Antibody Fv designs against bacterial small ribosomal subunit protein uS8

Target sequence: MMVKDPISNFIVKLLNAGKAGKPTVLMSYSKHVAAIAEVLQKEGFLASVERKGKKPAKHLEVVIAFNEQKQSKINGVDRISKPSRRVYEQSKHLHPVMNGLGRLILSTPRGIMTDRTARKERVGGELLFKIW

Starting Fv, numbered sequentially along each chain: VH: EVQLVESGGGLVQPGGSLRLSCATSGFTFSNYVMSWVRQPPGKALEWLGFITDKARGETTEYSASVKGRFSISRDNSQSILYLQMNTLRAEDSATYYCARINPYNPEMDYWGQGTSVTVSS VL: DIVMTQSPSSLAVSAGEKVTMSCKSSQSLQLSYNKINILAWYQQKPGQSPKLLIYWASNRESGVPDRFTGSGSGTDFTLTINGVQAEDLAVYYCKQPVRGNTFGGGTKLELK

In silico complex, binder last:
Amino acid sequence: MMVKDPISNFIVKLLNAGKAGKPTVLMSYSKHVAAIAEVLQKEGFLASVERKGKKPAKHLEVVIAFNEQKQSKINGVDRISKPSRRVYEQSKHLHPVMNGLGRLILSTPRGIMTDRTARKERVGGELLFKIW
Amino acid sequence: EVQLVESGGGLVQPGGSLRLSCATSGFTFSNYVMSWVRQPPGKALEWLGFITDKARGETTEYSASVKGRFSISRDNSQSILYLQMNTLRAEDSATYYCARINPYNPEMDYWGQGTSVTVSS
Amino acid sequence: DIVMTQSPSSLAVSAGEKVTMSCKSSQSLQLSYNKINILAWYQQKPGQSPKLLIYWASNRESGVPDRFTGSGSGTDFTLTINGVQAEDLAVYYCKQPVRGNTFGGGTKLELK
Repeated sequence: MMVKDPISNFIVKLLNAGKAGKPTVLMSYSKHVAAIAEVLQKEGFLASVERKGKKPAKHLEVVIAFNEQKQSKINGVDRISKPSRRVYEQSKHLHPVMNGLGRLILSTPRGIMTDRTARKERVGGELLFKIW
Repeated sequence: EVQLVESGGGLVQPGGSLRLSCATSGFTFSNYVMSWVRQPPGKALEWLGFITDKARGETTEYSASVKGRFSISRDNSQSILYLQMNTLRAEDSATYYCARINPYNPEMDYWGQGTSVTVSS
Repeated sequence: DIVMTQSPSSLAVSAGEKVTMSCKSSQSLQLSYNKINILAWYQQKPGQSPKLLIYWASNRESGVPDRFTGSGSGTDFTLTINGVQAEDLAVYYCKQPVRGNTFGGGTKLELK
């Protein structure tokens, strides 16, 4: 019996691919996962995000960012809100992740954003996951 | 070799101000998140705050105990970390340490030797 | 905030004995998928600054002797010193960096 969680599948794939030194990850296309990937690219965790393929078999191709030592810039992930238990928080209660090295990714009425952006815009939302 | 050396501690009256410095060498200072930690005599360690590296925007965060009174800044050209302490109280008397944050495990991998601050009349 | 509680506050042992000390967090420090626990142990010898011993609950920092072993998961963590030596006399702190930074109250190790 399996609980469907496309976000968990995505962030685990990113972490595992990075550890294996495989820069490219392919996913089934989803508007929600694509929005998350674009924020991760802006924050420097992904080098690129591209939509590929034709309906109904559209894919999302992401390339993980690596440092000069060929190490993935994704060092860890942690799923916060799950389909079985959603977690929400006001912007004023958001805290830095991993001494500021990471980001908390939120789903808000204004879209997918980081904890830093959510605090700046004073908007709360669902706490999706932490990444660093 | 990585070195962190705190300075600027001393005796100060309640309500006074003091600026601590942490001179660093042996690493590319601007690439590291830096933190301040204090320890009152005979007491446990207490985290005070951090300032992020240059690429992350040098943003600061503080513990509730010092927020609004203390500020952390950095001079990347001189490789110096600062702690400005205002409105000092007797309970701020402690040894103050600077520490470097390892970006991967994110723990405090190098510490200075500390500088002592005493707040008393 | 995540509260870190250490016990005992102090203990005394003879050289060569095995020592165990506890750290409990008010929230799980375990990551969901790879099961890594983001918890560290620090050693502070008398008159010295703290030194990182263990990260991720069980990984020894470079140069730390094999007699130091970290274990535990979730909210319950243990530091074990197998065969205590005189140089191990210190206060031991656990710490989490996941949400701010929180040190435990410390466990003072003394030699009988």

All structures and outcomes here are computed predictions of interface quality, and none has been checked by experiment.

The first mutant combines H:Val33Ala and H:Pro103Gln, and it is inferior to the starting design by the score. H:Val33 in CDR-H1 rests on target Leu101, while H:Pro103 in CDR-H3 grazes target Asn75 and Leu101. The mutant cannot be placed reliably, so its contacts are unknown. Less hydrophobic surface or a looser CDR-H3 could be responsible.

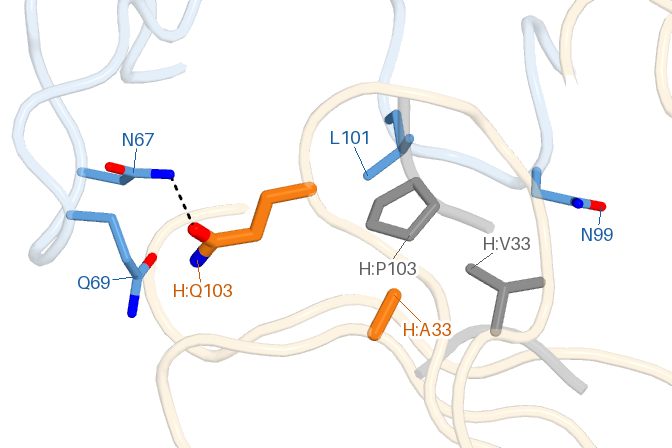
H:Pro103Gln and H:Val33Ala near target Asn99 and Leu101, with old side chains gray, new ones orange and target residues blue. Throughout, dashed lines are the polar contacts of just the one model drawn; the text counts only contacts that most of the models share.

Pairing H:Thr52Gln with L:Leu31Asn gives a far inferior score. H:Thr52 in CDR-H2 lies against target Gly100, and L:Leu31 in CDR-L1 against Asp78 and Trp132. Again the model settles on no dependable binding mode, and the two swaps cannot be separated.

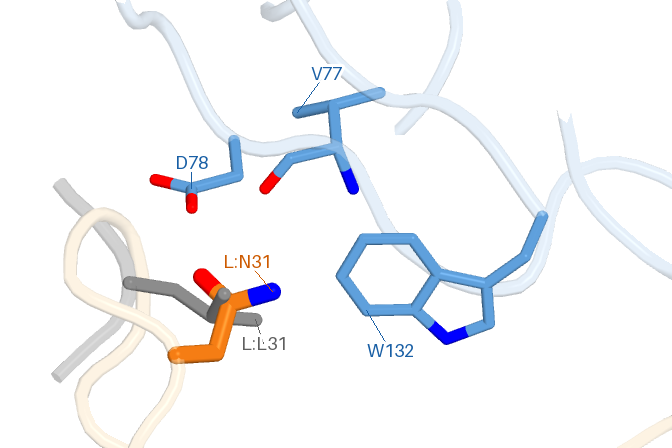
L:Leu31Asn beside target Val77, Asp78 and Trp132.

L:Leu31Val alone is superior by the score and becomes the incumbent. Valine keeps the contact with target Trp132 and gives up the one with Asp78, while nearby L:Asn34 comes to rest on Leu15 in a target helix. A shorter hydrophobic side chain may let CDR-L1 settle more closely while still covering the tryptophan.

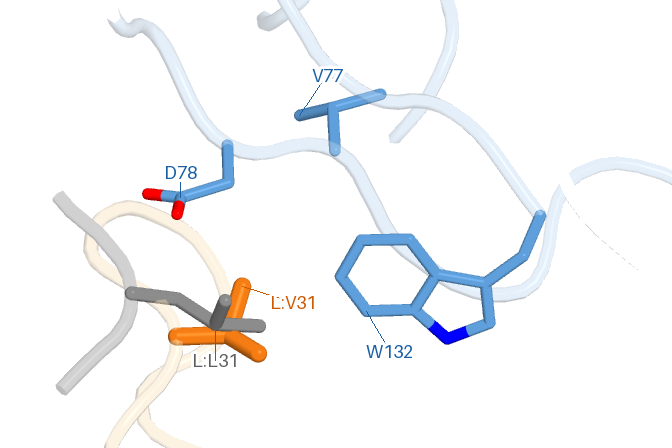
L:Leu31Val beside target Val77, Asp78 and Trp132.

With H:Ile101Asn, the mutant is far inferior to the incumbent. This CDR-H3 isoleucine packs against target Asn99, which asparagine hardly reaches. H:Val33 also loses target Leu101, H:Tyr104 its hydrogen bond to Asn67, and L:Val98 its contact with Met98. H:Arg56 gains a bond to the Gly100 backbone but approaches the like charge of Arg103. Such scattered changes suggest that the isoleucine helps hold the surrounding loops in place.

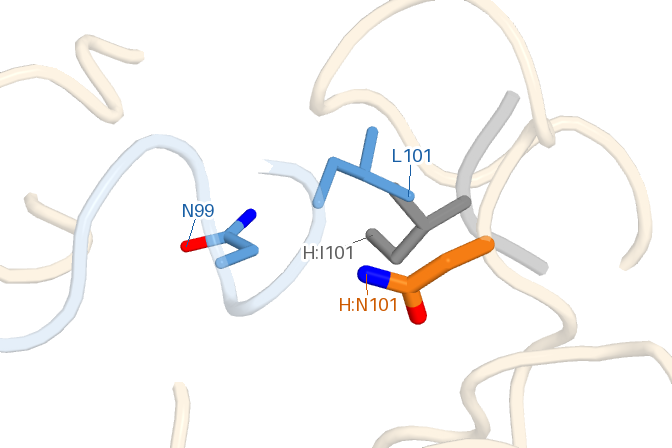
H:Ile101Asn next to target Asn99 and Leu101.

H:Ala55Glu leaves the score about level, and the incumbent stays. Neither side chain at this CDR-H2 position makes a lasting contact with the target, so the added charge appears to have no partner.

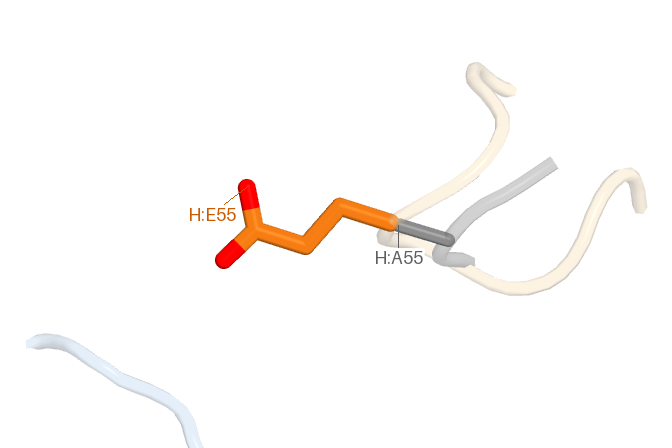
H:Ala55Glu, with no target residue close enough to draw.

The H:Thr59Asp mutant proves superior by the score and takes over as incumbent. Threonine has no persistent target contact from this part of CDR-H2, whereas aspartate packs against Arg116, in a target helix, and forms a salt bridge with it. The charge pair probably outweighs the loss of a backbone hydrogen bond between H:Pro106 and target Asn99.

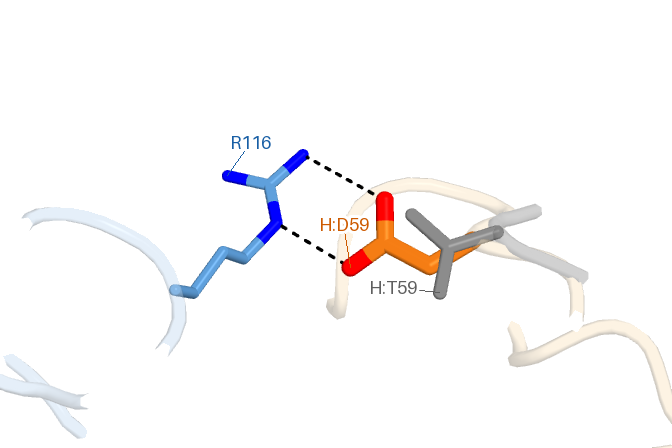
H:Thr59Asp with target Arg116.

Next comes L:Tyr33Arg, which is inferior by the score. The CDR-L1 tyrosine hydrogen-bonds to target Ser8 and lies across Val12, Val77, Asp78 and Arg79, spanning a helix and a strand. Arginine retains only Val12. L:Asn34 also loses a bond to the Asn75 backbone, although H:Pro106 recovers its bond to Asn99. A flexible, charged chain seems a poor substitute for a flat ring on this partly hydrophobic patch.

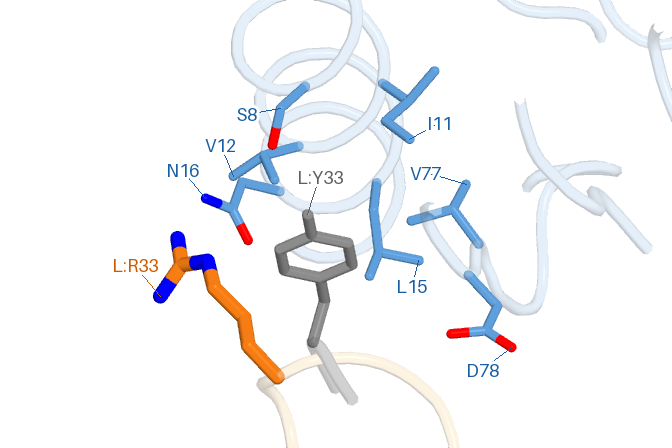
L:Tyr33Arg among target Ser8, Val12, Val77 and Asp78.

Together, H:Thr52Ser and H:Ile101Phe are far inferior to the incumbent. Serine, lacking threonine's methyl group, loses the contact with target Gly100. Phenylalanine packs on Asn99, which isoleucine only brushes in the incumbent. New contacts appear, including H:Tyr104 and L:Trp56 with target Asn75, but L:Asn34 loses its bond to that residue and L:Val98 leaves Met98. Either the lost methyl or the bulky ring may be the cause.

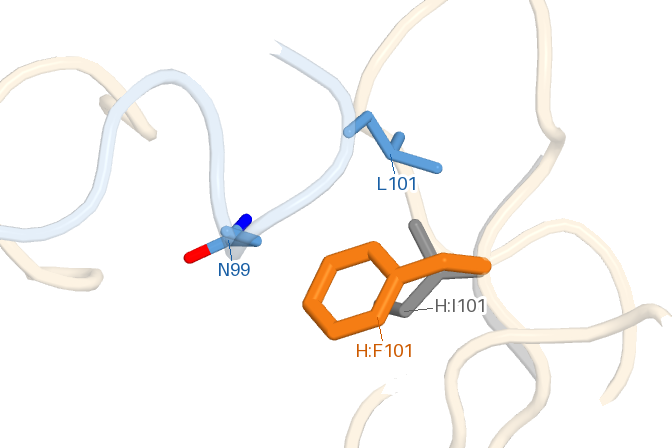
H:Ile101Phe next to target Asn99 and Leu101.

The mutant carrying H:Pro106Ser and L:Tyr33Phe is superior by the score, and both swaps pass into the incumbent. In CDR-H3, proline only packs on target Met98. Serine keeps that contact, hydrogen-bonds to the Met98 backbone, and bonds to Asn99 through both its backbone and its side chain. Unlike proline, it offers a hydroxyl and a backbone NH, which suit a loop with polar groups to satisfy. Phenylalanine gives up the hydrogen bond to Ser8 and the contact with Asp78, and packs on Ser8, Ile11, Val12, Val77 and Arg79. Meanwhile, H:Tyr104 replaces L:Asn34 as a hydrogen-bond partner of target Asn75, and L:Val98 eases off Met98. This mutant alone cannot show which swap matters more.

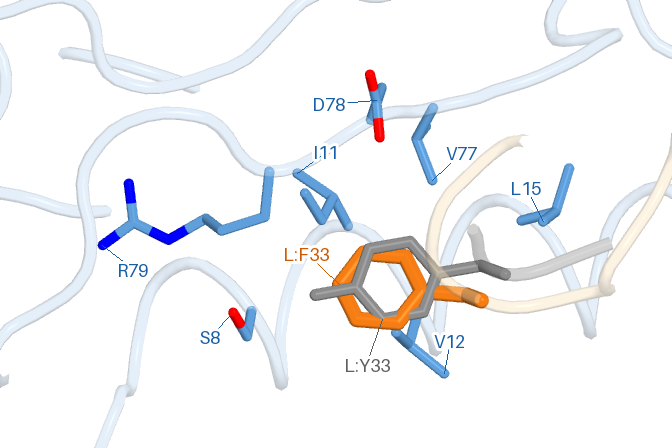
L:Tyr33Phe among target Ser8, Ile11, Val12, Val77 and Arg79.

Combining H:Tyr104Phe and L:Val98Thr gives a comparable score, so neither is kept. The CDR-H3 tyrosine packs on target Gln71 and Asn75 and makes a backbone hydrogen bond to Asn75, while phenylalanine only skims Asn75. In CDR-L3, threonine turns valine's faint contact with Met98 into packing and a backbone-to-backbone bond. L:Ser32 also gains a bond to the Arg79 backbone. The gains and losses may cancel.

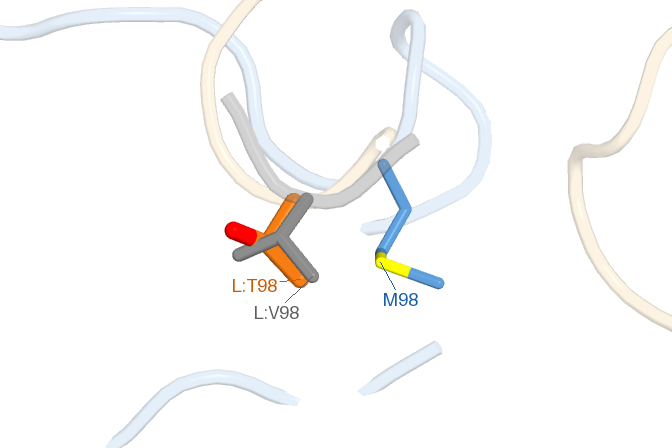
L:Val98Thr beside target Met98.

A far inferior score follows from H:Arg56Tyr with L:Ser32Tyr. H:Arg56 in CDR-H2 packs on target Leu101 and bonds to its backbone. Tyrosine instead lies against Pro96, Gly100, Arg103 and Arg116 and hydrogen-bonds to Asp115 and Arg116. Despite this and new polar contacts elsewhere, H:Phe50 and H:Thr52 both lose Gly100, and H:Asp59 no longer packs on Arg116. In CDR-L1, serine bonds to target Asp78 through both backbone and hydroxyl, whereas tyrosine scarcely meets it. The larger side chains appear to displace interactions worth more than those they add.

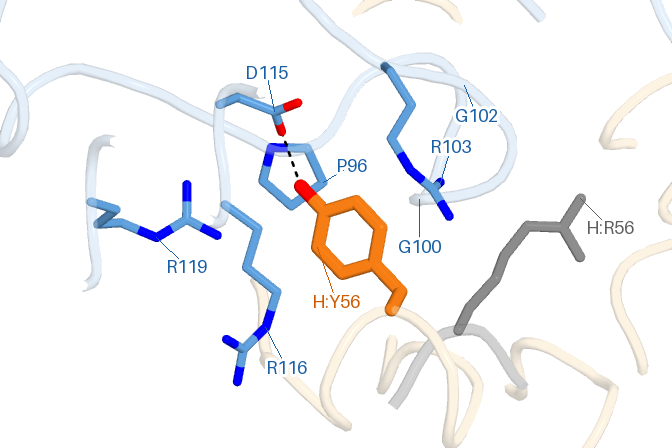
H:Arg56Tyr among target Pro96, Gly100, Arg103, Asp115 and Arg116.

H:Arg56Met with H:Tyr104Leu is inferior by the score. Methionine trades arginine's hold on target Leu101 for packing and a backbone hydrogen bond at Arg103. Leucine makes only marginal contact with Gln71 and Asn75 and lacks tyrosine's backbone bond. Either change could account for the drop.

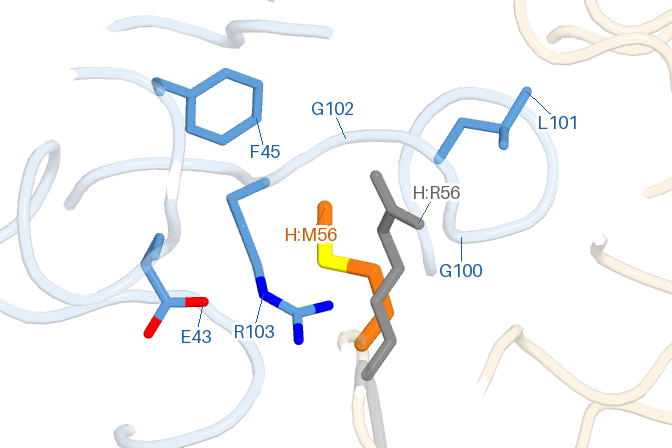
H:Arg56Met near target Gly100, Leu101 and Arg103.

The reversion L:Phe33Tyr is about even with the incumbent, which keeps phenylalanine. Tyrosine restores the hydrogen bond to target Ser8 and the contact with Asp78, and loses Ile11. The ring therefore seems to matter more than the hydroxyl. Since this mutant retains H:Ser106, it also points to H:Pro106Ser as the main source of the earlier joint gain.

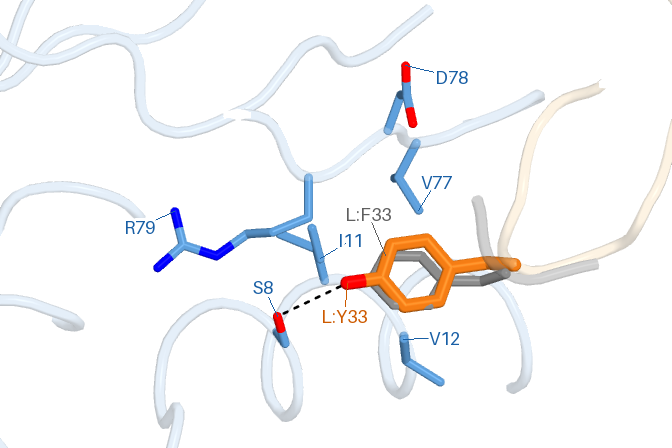
L:Phe33Tyr among target Ser8, Ile11, Val12, Asp78 and Arg79.

By the score, H:Thr52Val with H:Ser106Glu is far inferior. Valine packs on target Gly100 as threonine does. Glutamate packs on Met98 and Leu101 and keeps the backbone bond to Asn99, but loses both of serine's side-chain hydrogen bonds. H:Tyr104 stops packing on Asn75, although L:Asn34 bonds there again and H:Ile101 packs on Asn99. An unpaired charge among hydrophobic residues is a plausible cost, but the valine may also contribute.

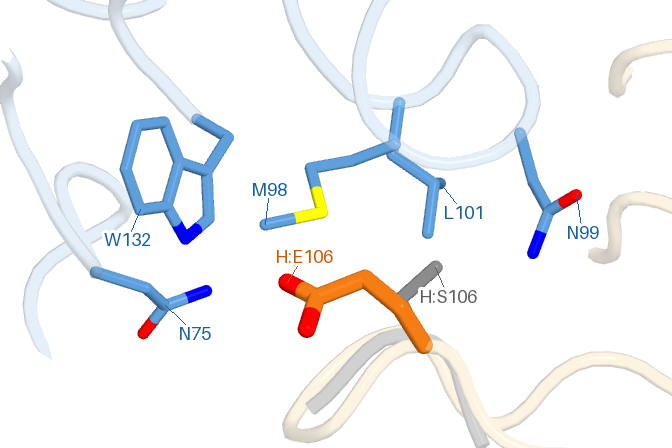
H:Ser106Glu near target Met98, Asn99 and Leu101.

H:Tyr104Phe with L:Pro97Leu scores on a par with the incumbent and is not carried forward. Phenylalanine again keeps only a light touch on target Asn75, while leucine in CDR-L3 packs on Met98, which proline barely reaches. H:Glu61 gains a salt bridge with Arg119, H:Ile101 packs on Asn99 and L:Asn34 bonds to the Asn75 backbone, but H:Ser106 loses its side-chain bond to Asn99. These exchanges appear to balance.

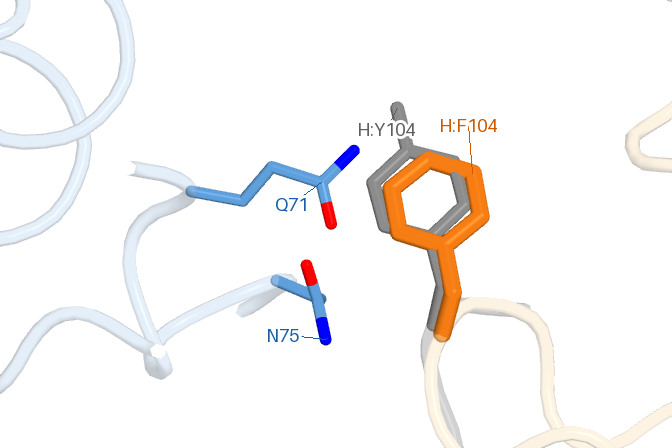
H:Tyr104Phe beside target Gln71 and Asn75.

The best design overall carries L:Leu31Val, H:Thr59Asp, H:Pro106Ser and L:Tyr33Phe. It is far superior to the start by the score, and its interface is predicted with confidence.

Final sequence: VH: EVQLVESGGGLVQPGGSLRLSCATSGFTFSNYVMSWVRQPPGKALEWLGFITDKARGEDTEYSASVKGRFSISRDNSQSILYLQMNTLRAEDSATYYCARINPYNSEMDYWGQGTSVTVSS VL: DIVMTQSPSSLAVSAGEKVTMSCKSSQSLQVSFNKINILAWYQQKPGQSPKLLIYWASNRESGVPDRFTGSGSGTDFTLTINGVQAEDLAVYYCKQPVRGNTFGGGTKLELK

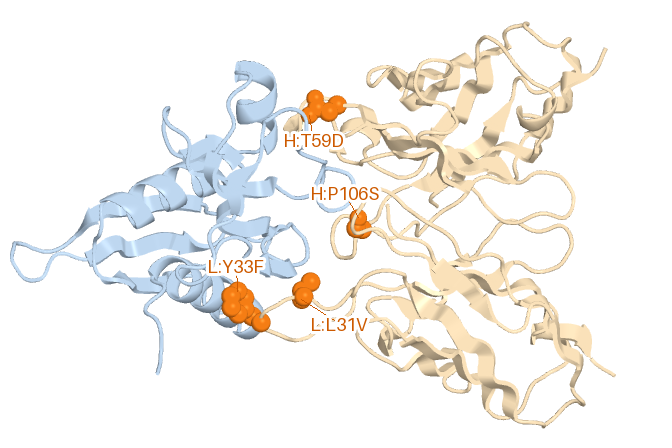
The final complex, with the target pale blue, the Fv pale orange and side chains that differ from the start as orange spheres.

The predictions favor a binder that closely follows the target loop from His95 to Leu101. A small hydrogen-bonding residue, H:Ser106, suits Met98 and Asn99, with isoleucine best kept at H:101. H:Phe50, H:Thr52, H:Val33 and H:Arg56 cover Pro96 through Leu101, while L:Arg99 and L:Asn101 bond to His95 and Asn99. An acidic residue at H:59 is favored opposite target Arg116. On the light chain, the predictions prefer a compact hydrophobe at L:31 against Trp132 and either phenylalanine or tyrosine at L:33 over Val12, Val77 and Arg79, with L:Ser32 bonding to Asp78.

They disfavor asparagine at H:101 and arginine at L:33. Mutants that replace H:Thr52 or H:Arg56, or that put tyrosine at L:32 or glutamate at H:106, also fare poorly, though each of these swaps appears only alongside another. Added charge at H:55, away from the target, brings no predicted benefit.